Designing a nanobody against an Hpt domain-containing protein

The target is an Hpt domain-containing protein from Gammaproteobacteria, and the sequence here may be just one domain of it. The site is mostly helical, with hydrophobic side chains alongside acidic and basic ones.

Target sequence: MIMGNNNSVDVSGTVATGSGALLMQGLARVDGINPEFASRLFDLFVEDSYERLQRIEDRLEAGDTHGAWRQVHALKSGCMQIGASAMTRCGDILSAALAADSVDLARAALLRLWQVFRDSQQRF

Starting nanobody: QVQLQQSGGGLVQAGGSLRLSCAASGRESDTFVTGWFRQAPGKEREFVGGIGDQFGFTTYADSVRGRFTISRDDAKATVYLQMNSLKPEDTAVYYCATMPFPRTKGGFRLPMIWGQGTQVTVSS

The two are predicted to dock like this:
Amino acid sequence: MIMGNNNSVDVSGTVATGSGALLMQGLARVDGINPEFASRLFDLFVEDSYERLQRIEDRLEAGDTHGAWRQVHALKSGCMQIGASAMTRCGDILSAALAADSVDLARAALLRLWQVFRDSQQRF
Amino acid sequence: QVQLQQSGGGLVQAGGSLRLSCAASGRESDTFVTGWFRQAPGKEREFVGGIGDQFGFTTYADSVRGRFTISRDDAKATVYLQMNSLKPEDTAVYYCATMPFPRTKGGFRLPMIWGQGTQVTVSS
Repeated sequence: MIMGNNNSVDVSGTVATGSGALLMQGLARVDGINPEFASRLFDLFVEDSYERLQRIEDRLEAGDTHGAWRQVHALKSGCMQIGASAMTRCGDILSAALAADSVDLARAALLRLWQVFRDSQQRF
Repeated sequence: QVQLQQSGGGLVQAGGSLRLSCAASGRESDTFVTGWFRQAPGKEREFVGGIGDQFGFTTYADSVRGRFTISRDDAKATVYLQMNSLKPEDTAVYYCATMPFPRTKGGFRLPMIWGQGTQVTVSS
């Protein structure tokens, strides 16, 4: 199936692409979902994730790898609840780097997580 | 598993105000969002608004934006729906619901836990 025919949560009818399109498709499987609820749930996810990512970055800049690890754990929990699989996988990598106290690897993984998050906001 | 108990419904004249409560009890679990839904007789259930359980960001359906406000009291594990400028069209059974953290083998189904519902009736 061409991606365009599976855009049940696409409010514009345009062909969705990127990580954001995959997240919107995952949201279509939430019990009781409809386009308006999916759109509002996605908006909440974006706002919550942005705040959490800022906290992860702040903890790493303060040299607090355990504090950063706890923030990543919280972010992953939200990502798993809504099916944001790409962010979950990046979060796993970041969590492992933090657990190993590998700050350089953690910074690289955090950069990748920011990129995946930015891509997830591209609904269209 | 969390249980939701609702209160605060009733009869009010158009233009009036009413506050609904949704109190969580039972075993603590991580949740992502607590939302309000409503269902008028003969109509499908519709989303009203929601609050992110981590940072408290809110979102609203267009039909209630500016009139309804969602807030929470973490100490009481309670979410509120403040309804102002009520219209006869707001007459419905109102439900609160939350997304607990699912770890099912289905993986990507996001179940909702529902409150018992409360009637709101807005008279002319």

All structures and binding outcomes here are computed, not measured. In the starting model, binder CDR2 lies along the target helix running from Arg40 to Arg55, framework phenylalanines meet target Phe37, and CDR1 and CDR3 reach target Leu41 and Gln81. Each mutant is built from and compared with the current lead, initially this starting design. Substitutions are always in the binder.

1. This mutant has aspartate in place of Gly50, which grazes target Leu44, and methionine in place of Thr59, which rests on target Arg40 and Leu44. Carrying both, the binder is predicted to bind far worse than the current lead. No reliable pose emerges, so a penalty for placing charge beside a leucine is only a guess.

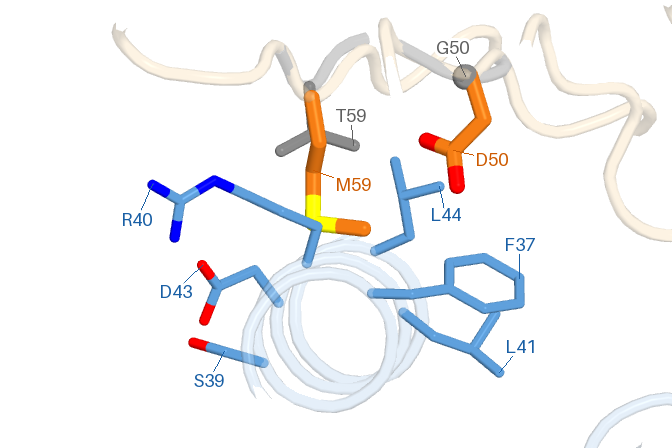
Aspartate in place of Gly50 and methionine in place of Thr59, overlaid on the earlier pose near target Arg40 and Leu44, with old side chains gray, new ones orange and target residues blue. Each close-up shows one of several predicted models, with close polar atoms joined by dashes; only those that persist from model to model count as bonds in the text.

2. Here proline is in place of Val33, leucine in place of Phe57 and tyrosine in place of Phe101. On the target, the valine touches Leu41, the first phenylalanine Glu47, Asp48 and Glu51, and the second Ser77. Predicted affinity stands below that of the current lead. The proline keeps target Leu41 and adds Gln81, which the tyrosine brushes, but the leucine retains only Glu47. Thinner coverage of this helix may contribute, as may a lost salt bridge between binder Asp62 and target Arg40.

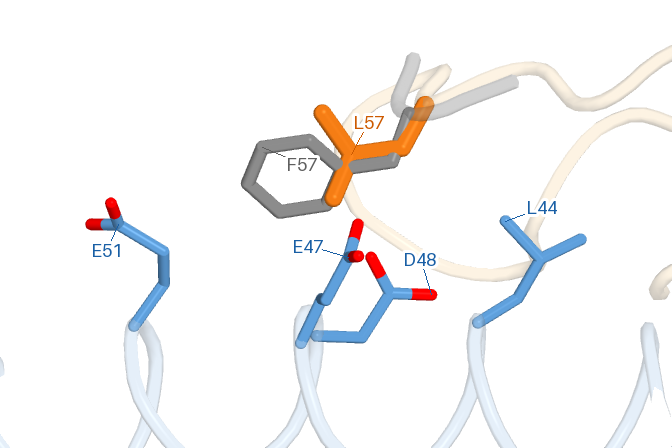
Leucine in place of Phe57, with target Glu47, Asp48 and Glu51.

3. Next comes glycine in place of Phe55, whose ring lies across target Asp48, Glu51, Arg52 and Arg55, and proline in place of Arg103, which has no steady partner. The short version: much worse binding is expected. The model finds no dependable pose. Glycine plausibly gives up the ring's packing, while proline may distort CDR3.

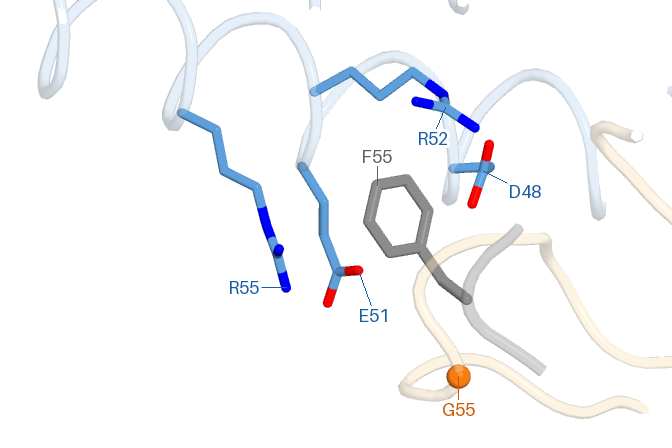
Glycine in place of Phe55, with target Asp48, Glu51, Arg52 and Arg55.

4. Consider methionine in place of Gly50, asparagine in place of Phe57 and proline in place of Phe101. The old residues respectively graze target Leu44, cover its acidic Glu47, Asp48 and Glu51, and touch its Ser77. As modelled, this mutant probably binds far better, and it becomes the current lead with all three substitutions. The methionine nestles against target Phe37, Arg40 and Leu41, the asparagine hydrogen-bonds to Asp48, and the proline skims Gln81. A flexible nonpolar chain seems to fill vacant space while an amide suits the acidic patch, though no substitution can be credited alone.

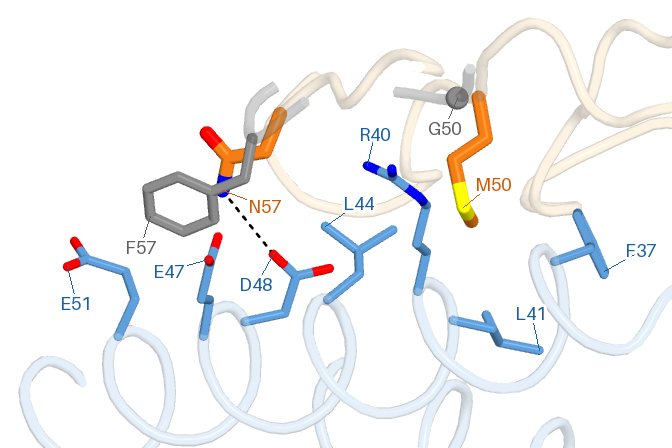
Methionine in place of Gly50 and asparagine in place of Phe57, with target Phe37, Arg40, Leu41 and Asp48.

5. This mutant has glutamate in place of Phe55, which covers target Asp48, Glu51, Arg52 and Arg55, and tyrosine in place of Asn57, which bonds to target Asp48. The computed binding outlook is negative. The tyrosine lies against target Leu44 and Asp48 and hydrogen-bonds to Glu51, but the glutamate finds no lasting partner. The new contacts apparently fail to repay those lost.

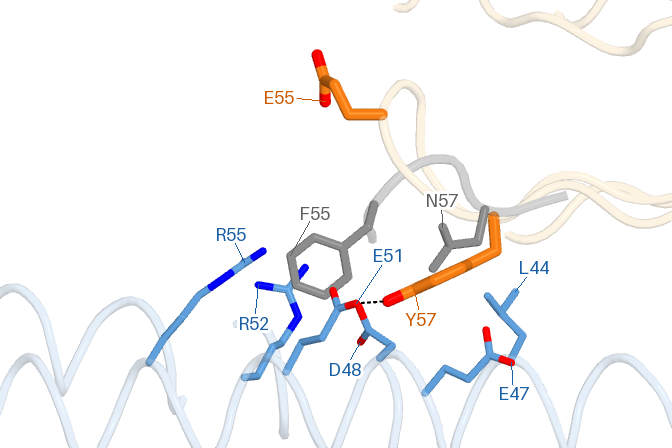
Glutamate in place of Phe55 and tyrosine in place of Asn57, with target Leu44, Asp48 and Glu51.

6. Leucine goes in place of Phe55, on that same charged patch, and isoleucine in place of Leu110, which brushes target Val30. The prediction flags a possible large affinity loss. The new leucine keeps target Asp48, Glu51 and Arg52 but misses Arg55, and the isoleucine makes only glancing contacts. Binder Met112 also loses its backbone hydrogen bond to target Asp31, so either loop could be responsible.

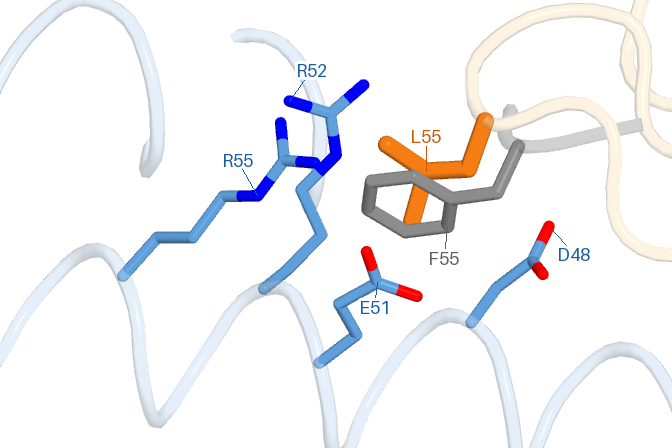
Leucine in place of Phe55, with target Asp48, Glu51, Arg52 and Arg55.

7. CDR3 receives serine in place of Arg109, tyrosine in place of Pro111 and serine in place of Met112. On the target, the arginine touches Val30 and bonds to the Gln81 and Ile82 backbone, the proline meets Asp31, and the methionine sits among Val30, Gly32, Ile33 and Phe37. Carrying these, the binder is expected to bind far worse than the current lead. The pose shifts, and although the tyrosine reaches target Phe37, neither serine holds a contact. Serine is probably too short and polar for these surfaces.

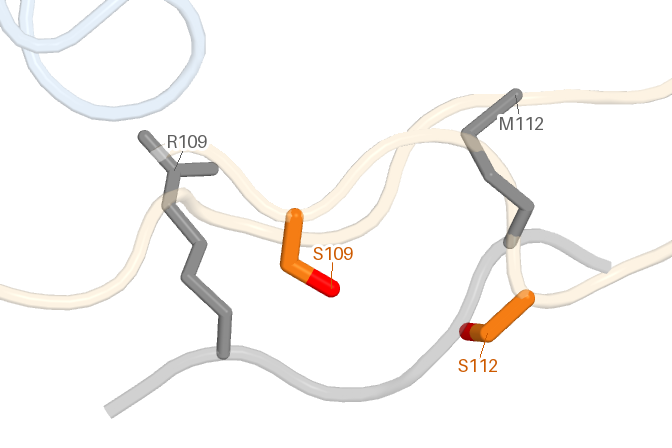
Serines in place of Arg109 and Met112, with the old binder overlaid on the new pose.

8. Take glutamine in place of Phe55, the ring on the charged patch, and glycine in place of Thr59, which leans on and hydrogen-bonds to target Arg40. Computed affinity stands far below that of the current lead. There is no trustworthy pose to explain this, though removing two CDR2 supports together is a plausible cause.

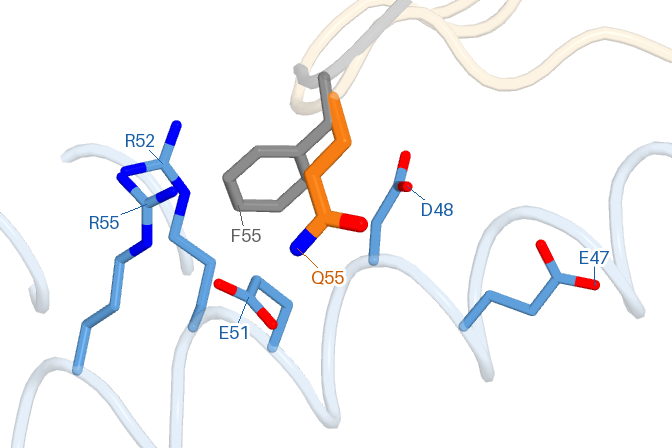
Glutamine in place of Phe55, overlaid on the earlier pose near target Asp48, Glu51, Arg52 and Arg55.

9. Isoleucine goes in place of Phe32, which touches target Gln81, and serine in place of Gln54, which rests on target Asp48 and bonds to Arg52 and the Ala74 backbone. In short, much worse binding is predicted. The isoleucine scarcely reaches target Gln81, and the serine keeps only the Arg52 bond. Both smaller residues seem to lack reach.

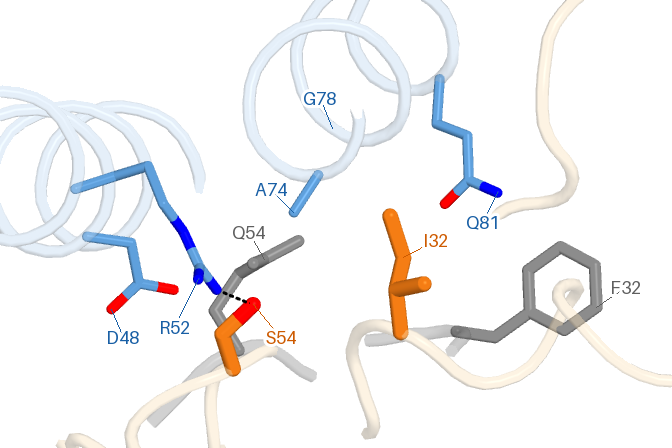
Isoleucine in place of Phe32 and serine in place of Gln54, with target Arg52, Ala74 and Gln81.

10. Now arginine is in place of Gln54, which links target Asp48, Arg52 and Ala74, and serine in place of Pro102, which lies on target Met80 and Gln81. By prediction, this mutant probably binds far worse. The serine makes a backbone hydrogen bond with target Met80, but the arginine loses glutamine's contacts and sits near target Arg52. Repulsion may compound the missing bonds.

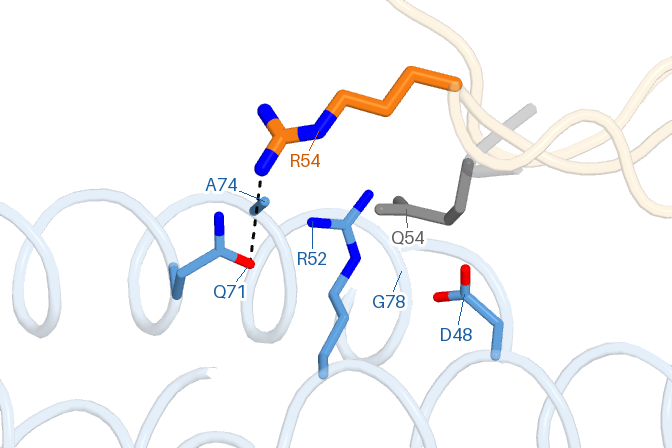
Arginine in place of Gln54, with target Asp48, Arg52 and Ala74.

11. This mutant has tyrosine in place of Phe55, aspartate in place of Thr59 and phenylalanine in place of Met112. Their old target partners are the charged patch, Arg40, and the Val30 to Ile33 loop with Phe37. The modelled binding outlook is strongly negative. In a shifted pose, the tyrosine hydrogen-bonds to target Arg55 but leaves Arg52, the aspartate forms a salt bridge with Arg40, and the phenylalanine lacks methionine's backbone bond to Asp31. Attractive new pairings may not offset a disturbed overall fit.

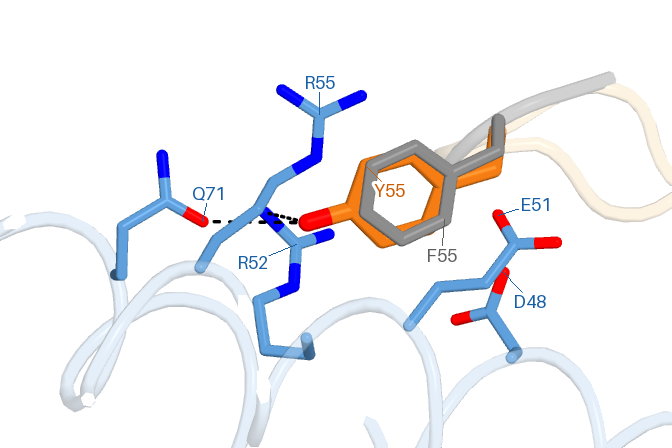
Tyrosine in place of Phe55 near target Asp48, Glu51 and Arg55, with the old binder overlaid on the new pose.

12. Tryptophan goes in place of Phe55, on the charged patch, and aspartate in place of Asn57, the partner of target Asp48. The model flags a possible large drop in affinity. The tryptophan meets target Leu44 and Asp48, leaving Glu51 and both arginines, while the aspartate merely skims Leu44. The larger ring may fit poorly, and a carboxylate cannot donate the amide's hydrogen bond.

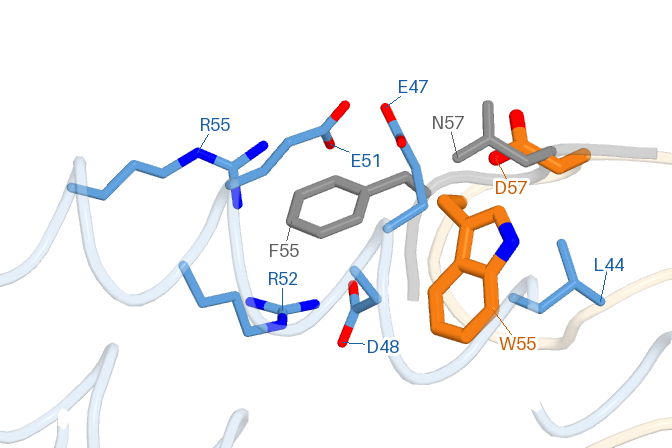
Tryptophan in place of Phe55 and aspartate in place of Asn57, with target Leu44, Asp48 and Glu51.

13. Consider serine in place of Thr104, which has no stable contact, and leucine in place of Arg109, which touches target Val30 and bonds to the Gln81 and Ile82 backbone. With this pair, the binder is predicted to bind better than the current lead, and both are carried forward. The serine grazes target Met80, while the leucine settles among Leu27, Val30 and Ile82. That hydrophobic fit is the likelier cause, though it is not isolated. The gain comes despite binder Asn57 losing its bond to target Asp48.

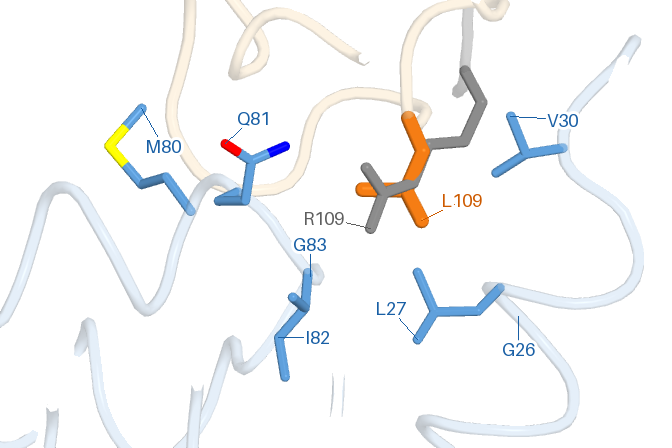
Leucine in place of Arg109, with target Leu27, Val30 and Ile82.

14. Threonine goes in place of Leu109, in that hydrophobic cluster, and tyrosine in place of Met112, which touches target Gly32, Ile33 and Phe37 and bonds to the Asp31 backbone. Expected affinity stands far below that of the current lead. The pose moves, with the threonine only brushing target Met80 and Gln81 and the tyrosine keeping just Ile33 and Phe37. CDR3 appears to lose much of its anchorage.

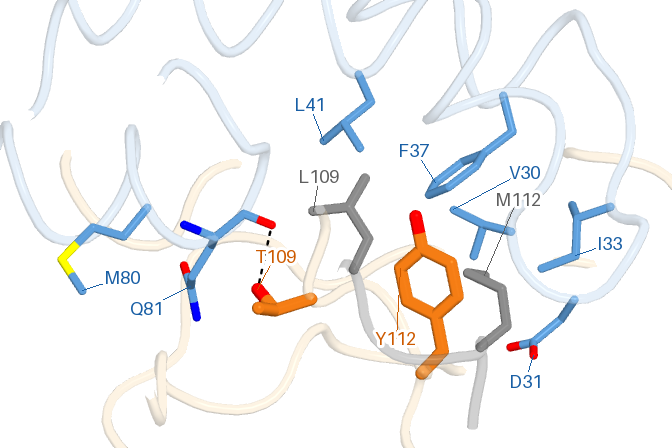
Threonine in place of Leu109 and tyrosine in place of Met112, with target Val30, Ile33 and Phe37.

15. Next is aspartate in place of Phe55, on the charged patch, and tryptophan in place of Pro102, which rests on target Met80. Briefly, the prediction is much worse binding. No convincing pose is found, so lost ring packing and crowding by tryptophan remain conjectures.

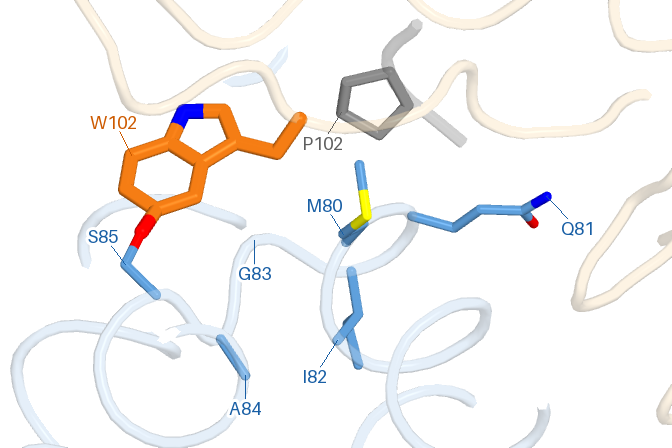
Tryptophan in place of Pro102, with target Met80, Gln81 and Ile82.

16. This mutant has proline in place of Arg103 and aspartates in place of Lys105 and Met112. On the target, the arginine grazes Met80, the lysine touches Thr88 and pairs with Asp92 near Lys76, and the methionine holds the Asp31 loop and Phe37. In the model, this mutant probably binds far worse. The pose shifts, the proline still grazes target Met80, and neither aspartate keeps a partner. Short acidic side chains presumably suit neither an acidic partner nor a hydrophobic surface.

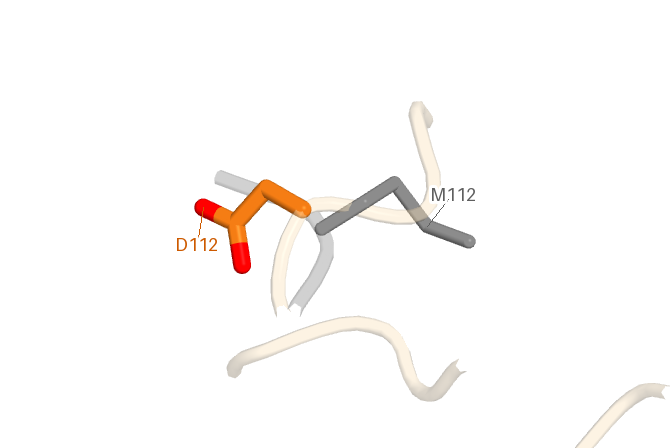
Aspartate in place of Met112, with the old binder overlaid on the new pose.

The best design overall is mutant 13, with a confidently modelled interface and predicted binding far better than the start. It carries methionine in place of Gly50, asparagine in place of Phe57, proline in place of Phe101, serine in place of Thr104 and leucine in place of Arg109.

Final sequence: QVQLQQSGGGLVQAGGSLRLSCAASGRESDTFVTGWFRQAPGKEREFVGMIGDQFGNTTYADSVRGRFTISRDDAKATVYLQMNSLKPEDTAVYYCATMPPPRSKGGFLLPMIWGQGTQVTVSS

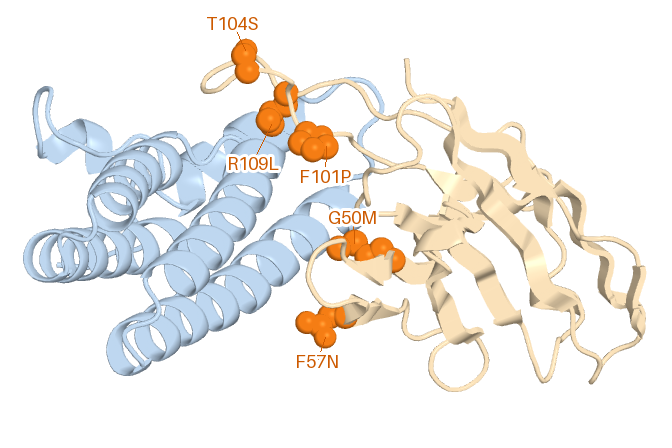
The whole final complex, with the target pale blue, the binder pale orange and side chains that differ from the start as orange spheres.

What does this target want? Substitutions always come in groups here, so preferences at single positions are inferences. The predictions favor nonpolar, nonaromatic side chains at three binder positions: Met50 against target Phe37 and Leu41, Leu109 among target Leu27, Val30 and Ile82, and Met112 beside target Ile33 and Phe37, with its backbone bonded to Asp31.

On the charged helix, they favor binder Phe55, since every mutant replacing it fares worse, even with another aromatic ring. Around it they favor neutral polar residues, with binder Gln54 reaching target Arg52 and Ala74, and binder Thr59 meeting target Arg40. Binder Asn57 is retained, though its hydrogen bond appears dispensable. In CDR3, they also favor keeping binder Pro102 on target Met80 and binder Lys105 beside target Asp92.

The predictions disfavor adding charge to CDR2, putting small polar residues at binder positions 109 and 112, and putting an aromatic ring in place of Met112. A new hydrogen bond or salt bridge is, in these models, a poor trade for packing that already fits.